User: The target is the small ribosomal subunit protein eS24 from Thermofilaceae: MSQSTLKIISERVNRMVPRREIIVEIEHWGGGTPTRQQIVETVRNILNLPSSDVVVVRKILTSYGACVTRAYIHVYDSESRARAFEPKYILKRNGLVQEQQQQG

The starting binder is a nanobody: EVQLVESGGGLVQPGGSLRLSCAASGFTLKNSAMAWFRQAPGKEREGVSGIRISDGSTYYADSVKGRFTISSDNAKNTVYLQMNSLRPEDTAVYYCARIVRLERGDTYFTFTFYWGKGTLVTVSS

Computed backbone of the complex, before any changes:
């Protein structure tokens, strides 16, 4: 059984949005590099985020040596706030681009 | 011993539906974080859906939103994935997973995933 670690490198609350701006490092002993969705699931569950929170992964960097992944994350209290403040390309990468356009 | 056993896979035509089950033993689903992942031939395992049983919060990959629904039945210790409007690109081995936090600190956490054996879903005409 492989064991992983998640470490909060920094956390800042941007009160003007509001949002939490978090840098985490995930060590993946024998498990390979986590996917974006694994990062989201890990952050939501390991940090016990409220069910209404929306996790936006901004940037993912694998450290030289390939066993540590650094993720730059914004946490919003709603999807509408995330959509208001994140560029569209970030929303698209995080599966937050809305709108099944209703056919008229 | 923690065990996750998936079932409900099979061959289905495009547009069809399947319901996958993940029977858990060795732990109680209540207060667990559970997920479905899938792996298509030649591709990396990807997350499909997740559920935190304690508050019912759910997550869906963009590719399955509106078509798949994750749920649980605590009395049967089972997690389900209802898959509707199936497409050929949904063909994969589907795995149930449990995310477990092993050690907690203020800024340092250890965790692991427990995986089931998988159940094959084939969407083909």
């Amino acid at each position: 059984m492989s064991q992983s670690t998640l470490k909060i490198i920094s956390e800042r609350v941007n009160r003007m949005v509001p949002r939490r701006e978090i840098i985490v490092e995930i060590e993946h002993w024998g498990g390979g590099t986590p996917t974006r969705q694994q990062i989201v699931e890990t952050v939501r569950n390991i940090l016990n985020l409220p069910s209404s929170d929306v996790v936006v992964v901004r940037k993912i960097l694998t450290s030289y040596g390939a066993c540590v992944t650094r993720a730059y994350i914004h946490v919003y209290d709603s999807e509408s706030r995330a959509r208001a403040f994140e560029p569209k390309y970030i929303l698209k990468r995080n599966g937050l681009v809305q709108e099944q356009q209703q056919q008229g | 011993e923690v065990q996750l056993v998936e079932s409900g896979g099979g061959l289905v035509q495009p547009g069809g539906s399947l319901r996958l089950s993940c029977a858990a033993s060795g732990f109680t689903l209540k207060n667990s974080a559970m997920a479905w992942f899938r792996q298509a031939p030649g591709k990396e395992r990807e997350g499909v859906s997740g559920i935190r049983i304690s508050d019912g919060s759910t997550y869906y990959a963009d590719s399955v939103k509106g078509r798949f629904t994750i749920s649980s039945d605590n009395a049967k210790n089972t997690v389900y994935l209802q898959m509707n409007s199936l497409r050929p690109e949904d063909t994969a081995v589907y795995y149930c997973a449990r995310i477990v936090r092993l050690e907690r600190g203020d800024t340092y956490f250890t965790f692991t995933f427990y995986w089931g054996k998988g159940t094959l879903v084939t969407v083909s005409s």

Where do they meet?

Expert: The nanobody's CDR3 loop pairs backbone to backbone with the target strand from S4 to I8 and packs against the neighbouring helix around I46. CDR2 sits near target R44 and the loop carrying S51. Numbering is sequential along each chain, not an antibody scheme. All structures and changes in binding are computational predictions, unconfirmed by measurement. Each variant is compared with the baseline, the best design so far.

User: What does S to I at position 57 of the binder do?

Expert: S57, in CDR2, rests against target S51. The edit is predicted to be strongly deleterious, and no reliable pose emerges. Isoleucine branches right beside the backbone, which may fit poorly here.

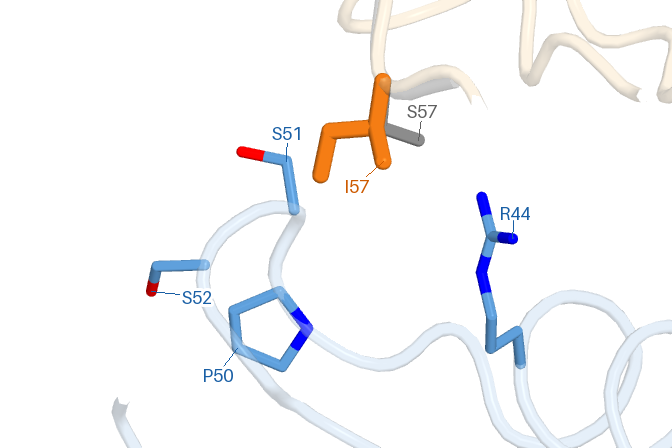
S to I at position 57, overlaid on the baseline pose near target R44, P50 and S51, with the old side chain gray, the new orange and target residues blue. The close-ups each come from a single predicted structure, whose polar contacts are dashed; the text counts only contacts that most of the models share.

User: What about S to T at position 57, T to I at 58, F to Y at 109 and F to L at 111?

Expert: S57 meets target S51, and T58 grazes target R44. In CDR3, F109 and F111 pair with the target strand and both contact its L6 and the helix's I46. This variant ranks far lower and cannot be placed with confidence. Early branching at 57 or a lost ring at 111 could contribute, but the effects cannot be separated.

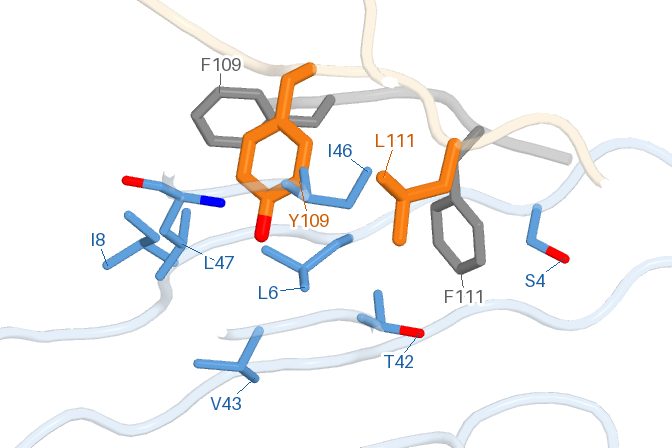
F to L at position 111 and F to Y at 109, overlaid on the baseline pose beside target L6, I8 and I46.

User: And D to G at position 55, T to I at 58 and D to N at 106?

Expert: The old residues only brush target S51, R44 and I8, respectively. The modelled interaction gets much weaker, with no dependable pose. Such light contacts do not explain the loss.

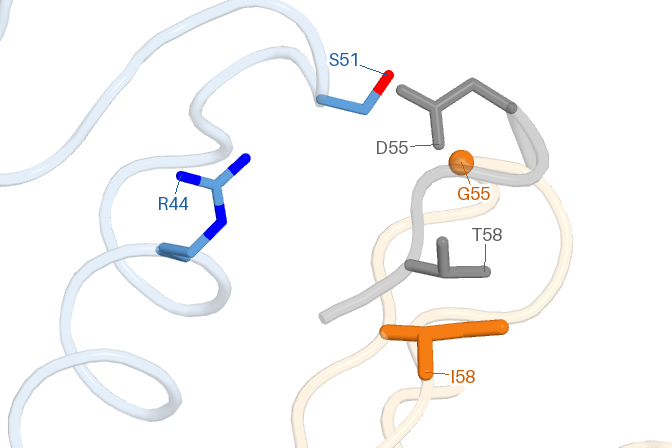
D to G at position 55 and T to I at 58, with target R44 and S51.

User: How does I to L at position 99 fare?

Expert: I99, in CDR3, just reaches target E41, N45 and I46. The edit is predicted to strengthen binding and enters the baseline. L99 settles against target N45 and I46, probably because branching farther from the backbone fits the helix surface better. Elsewhere, binder F37 and Y59 lose their contacts with target Q38 and V40.

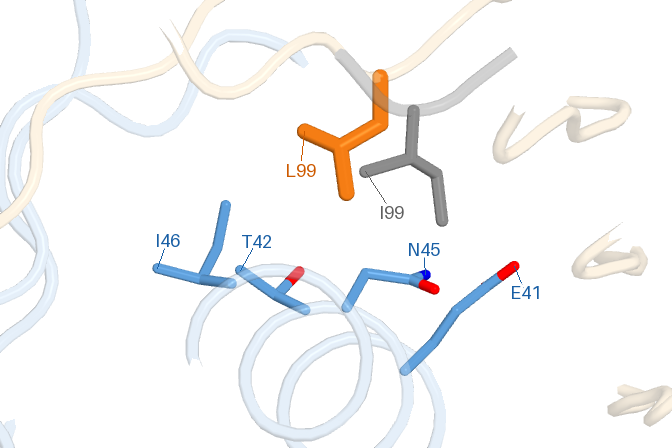
I to L at position 99, with target E41, T42, N45 and I46.

User: What about Y to H at position 59?

Expert: In this baseline, Y59 of CDR2 lies against target Q37 and E41. The variant ranks lower. H59 contacts target R44 instead, and binder L99 loses target I46, although F37 regains target Q38. In these surroundings, the smaller ring may support the helix less well.

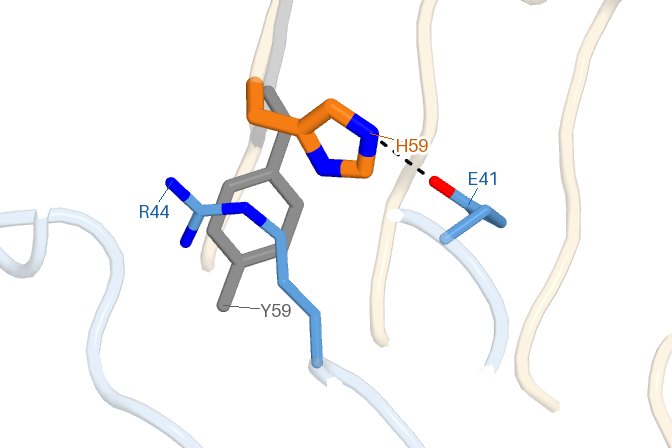
Y to H at position 59 near target E41 and R44, with the old binder overlaid on the new pose.

User: What comes of M to V at position 34, L to I at 99, D to S at 106 and T to V at 112?

Expert: M34, in CDR1, grazes target E41, L99 covers target N45 and I46, and D106 has no steady partner. T112 touches target M1 and hydrogen-bonds to the target backbone at S2. The set is predicted to weaken binding greatly, leaving the pose uncertain. It undoes the helpful leucine and removes a bonding hydroxyl at 112, either of which may matter.

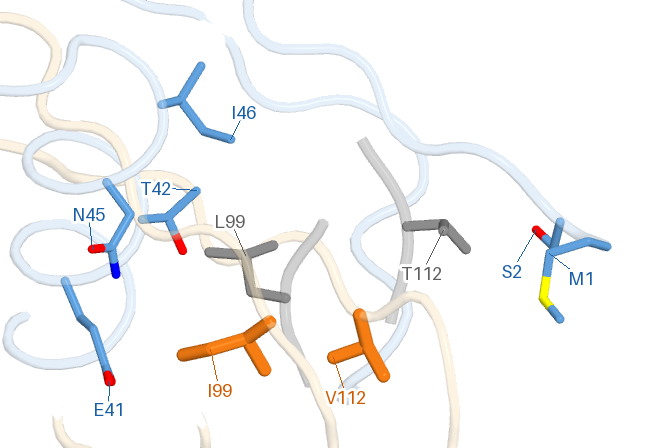
T to V at position 112 and L to I at 99, overlaid on the baseline pose near target M1, S2, N45 and I46.

User: And R to F at position 52?

Expert: R52, in CDR2, hydrogen-bonds to the backbone of target R44 and L49, while sitting near R44's like charge. The variant ranks far lower, without a trustworthy pose. Phenylalanine's ring cannot donate those bonds, which likely outweighs any relief from repulsion.

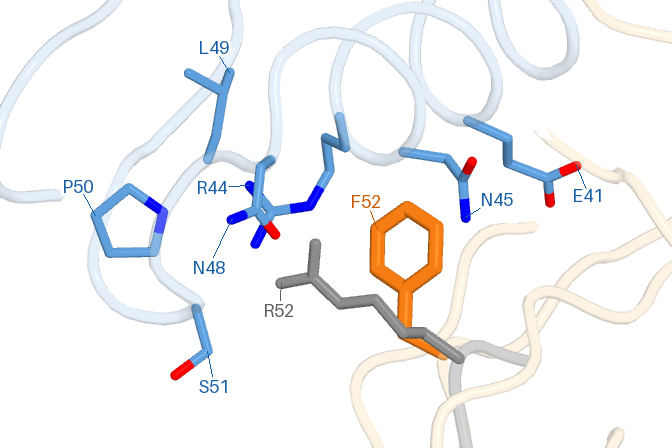
R to F at position 52, with target R44, N45, N48 and L49.

User: Take G to P at position 50, F to V at 109, T to W at 110 and F to D at 111. What happens?

Expert: G50 skims target E41, and T110 skims target Q3 to T5. Both phenylalanines lie against target L6 and I46. The combination is predicted to be highly deleterious, and no clear pose results. A charge at 111 in this hydrophobic patch is one plausible cause, and proline could also distort the backbone.

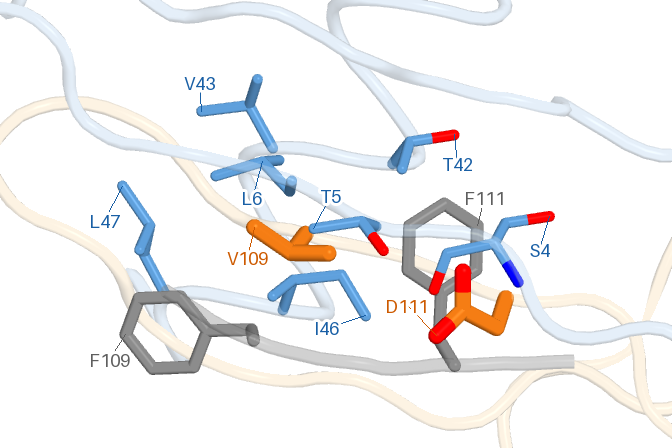
F to D at position 111 and F to V at 109, overlaid on the baseline pose by target L6, T42 and I46.

User: What about R to Y at position 101, Y to R at 108 and F to Y at 109?

Expert: R101 contacts target I46 and bonds to its backbone. Y108 lies on target T5 and K7, and F109 on target L6, I8, I46 and L47. The modelled interaction gets stronger, and all three CDR3 edits are carried forward.

Y101 covers target N45 and I46 and bonds to the N45 backbone. R108 touches target K7, while Y109 keeps the strand pairing and target I46. The pose shifts, giving binder K65 a salt bridge with target E79. Broader helix coverage may help, but no single edit can take the credit.

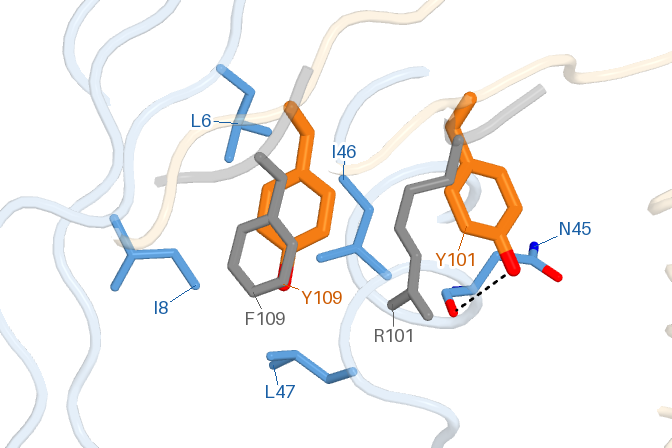
F to Y at position 109 and R to Y at 101, with target L6, I8, N45 and I46.

User: What does Y to F at position 109 do alone?

Expert: Y109 pairs with the backbone of target L6 and touches target I46. The edit is predicted to be neutral, so the baseline keeps tyrosine. F109 retains both contacts and adds target I8, while binder T107 loses a hydrogen bond to that residue. The hydroxyl seems dispensable.

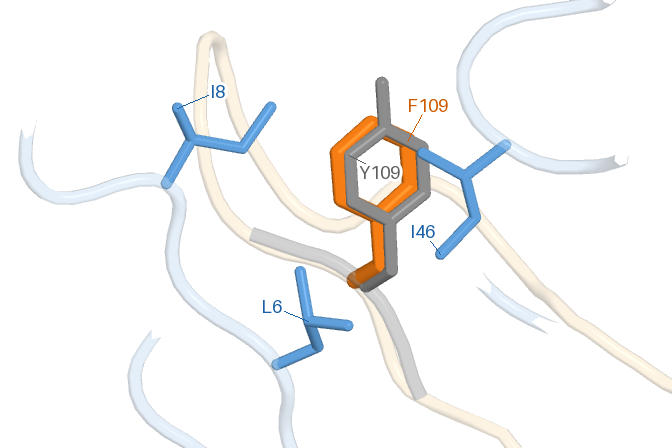
Y to F at position 109, with target L6, I8 and I46.

User: And Y to F at position 59, D to E at 106, Y to F at 109 and F to L at 111?

Expert: Y59 hydrogen-bonds to target E41, and D106's backbone to target K7. Y109 touches target I46, and F111 nestles among target S4, L6, I26 and T42. The variant ranks far lower. In a shifted pose, both hydrogen bonds and binder K65's salt bridge disappear, and L111 does not reach target I26. Since the edit at 109 is neutral alone, the others are likelier causes.

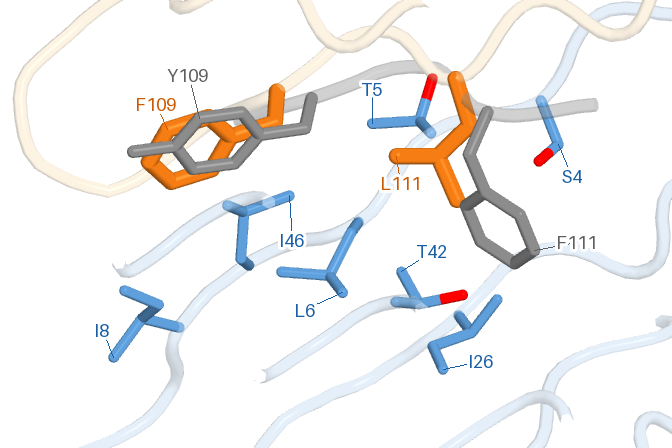
F to L at position 111 and Y to F at 109, with target L6, I26, T42 and I46.

User: How about R to F at position 108, F to Y at 111 and T to A at 112?

Expert: R108 contacts target K7, F111 reaches target I26, and T112 rests on target M1. Binding is predicted to weaken sharply. The pose moves and F108 meets target T5 and K7, but Y111 misses target I26 and A112 merely brushes target S2. A hydroxyl may suit the hydrophobic spot at 111 poorly, though trimming 112 could also matter.

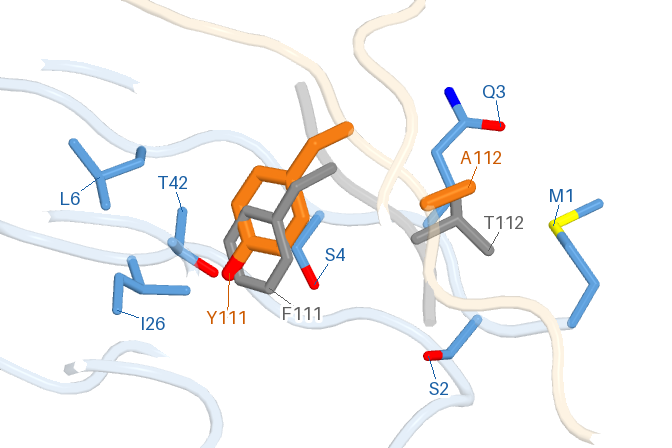
F to Y at position 111 and T to A at 112, with target M1, S2, L6 and I26.

User: What follows from L to A at position 99, D to N at 106 and F to L at 111?

Expert: L99 now lies on target E41, T42 and N45, D106's backbone bonds to target K7, and F111 sits between strand and helix. The modelled interaction becomes far weaker, with no reliable placement. Shrinking two hydrophobic side chains probably leaves the interface underfilled.

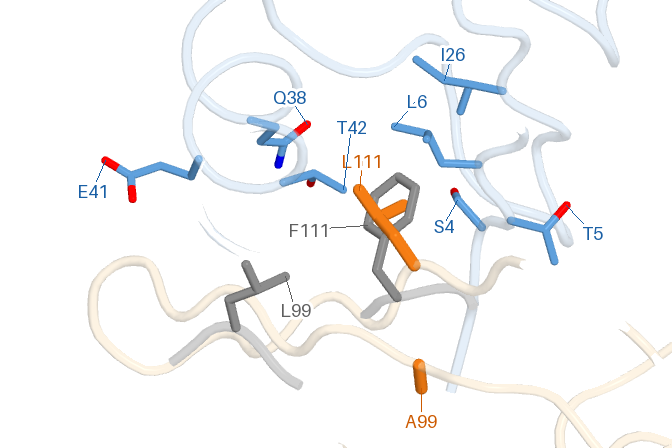
F to L at position 111 and L to A at 99, with target L6, I26, E41 and T42.

User: And Y to K at position 101?

Expert: Y101 covers target N45 and I46 and bonds to the N45 backbone. The edit is predicted to be deleterious. K101 keeps the bond and the I46 contact but no longer packs against N45, and binder L99 loses target E41. A broad ring may suit this helix end better than a flexible, charged chain.

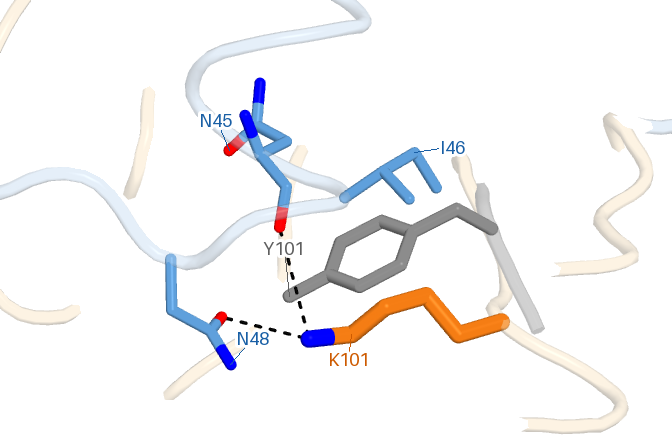
Y to K at position 101, with target N45, I46 and N48.

User: What about Y to L at position 59, Y to Q at 109 and T to S at 110?

Expert: Y59 engages target E41 and R44, Y109 target L6 and I46, and T110 target Q3. This variant ranks much lower, and its pose is unresolved. Losing two aromatic rings from the helix surface is a plausible reason.

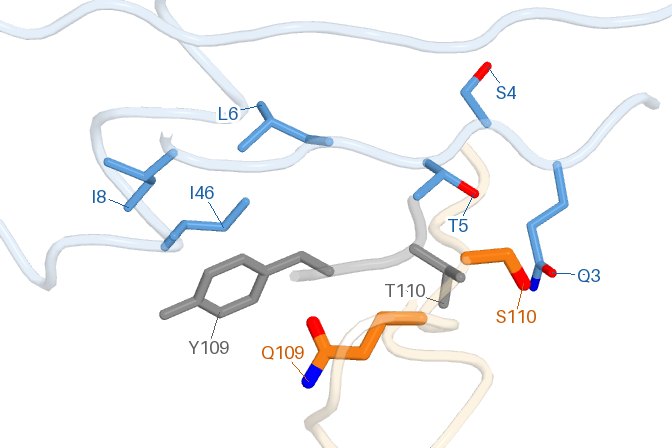
Y to Q at position 109 and T to S at 110, overlaid on the baseline pose near target Q3, L6 and I46.

User: How does Y to F at position 114 fare?

Expert: Y114, at the end of CDR3, only grazes target M1. The edit is predicted to weaken binding greatly. F114 has no steady partner, the pose shifts, and binder T107, R108 and T112 lose contacts with target I8, K7 and M1. The local contacts do not explain why one hydroxyl matters so much.

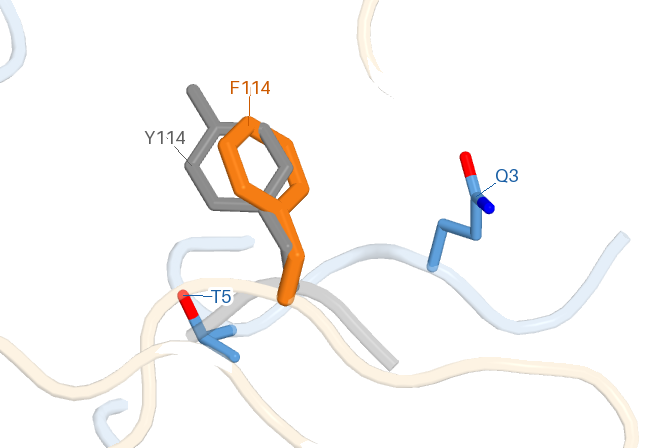
Y to F at position 114 near target Q3 and T5, with the old binder overlaid on the new pose.

User: What about S to L at position 57, T to Y at 58, Y to H at 59 and L to K at 102?

Expert: S57 and the backbone of T58 hydrogen-bond to target S51. Y59 bonds to target E41 and leans on target R44, while L102 has no steady contact. The set is predicted to be beneficial and becomes the baseline.

L57 lies against target N48 and P50, Y58 keeps the backbone bond, H59 bonds to both target E41 and R44, and K102 has no steady partner. Binder R52 trades its backbone partner, target L49, for N45, while Y101 loses its bond there. Leucine may fit where the earlier-branching isoleucine does not. Histidine alone ranks lower on an earlier baseline, so its value probably depends on its neighbours or the pose.

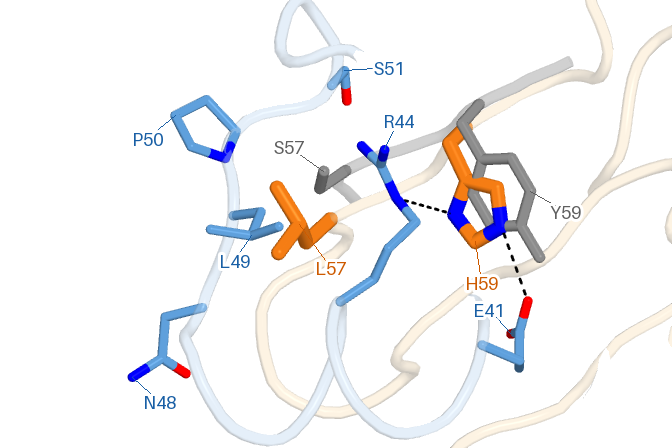
Y to H at position 59 and S to L at 57, with target E41, R44, N48 and P50.

User: Which design is best overall?

Expert: The current baseline, which has a confidently predicted interface and ranks far higher than the start: EVQLVESGGGLVQPGGSLRLSCAASGFTLKNSAMAWFRQAPGKEREGVSGIRISDGLYHYADSVKGRFTISSDNAKNTVYLQMNSLRPEDTAVYYCARLVYKERGDTRYTFTFYWGKGTLVTVSS

Its changed residues are L57, Y58, H59, L99, Y101, K102, R108 and Y109.

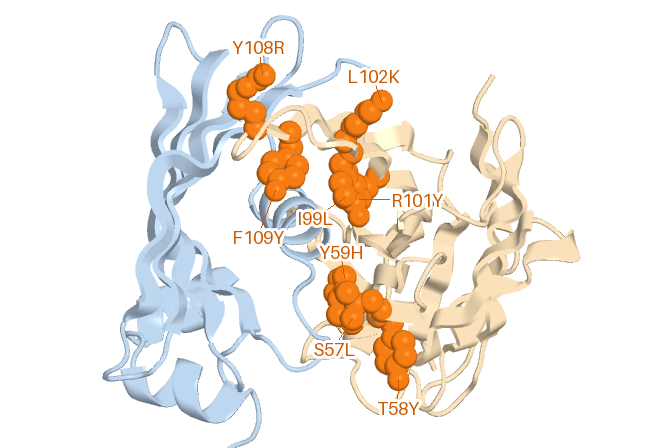
The whole final complex, with the target pale blue, the binder pale orange and side chains that differ from the start as orange spheres.

User: What does this target want from a binder?

Expert: The predictions favor a CDR3 whose backbone at 107, 109 and 111 pairs with target I8, L6 and S4, with phenylalanine or tyrosine at 109 and phenylalanine at 111. Every variant replacing F111 ranks far lower, though always alongside other edits. Against the target helix, they favor leucine over isoleucine at 99 and tyrosine over lysine at 101.

In CDR2, they favor arginine at 52 to donate hydrogen bonds, and a polar ring at 59 that reaches target E41, with histidine supported only in the set containing L57, Y58 and K102. They argue against isoleucine at 57, phenylalanine at 52 or 114 and, more tentatively, small or charged side chains in the hydrophobic patch between the target's strand and helix.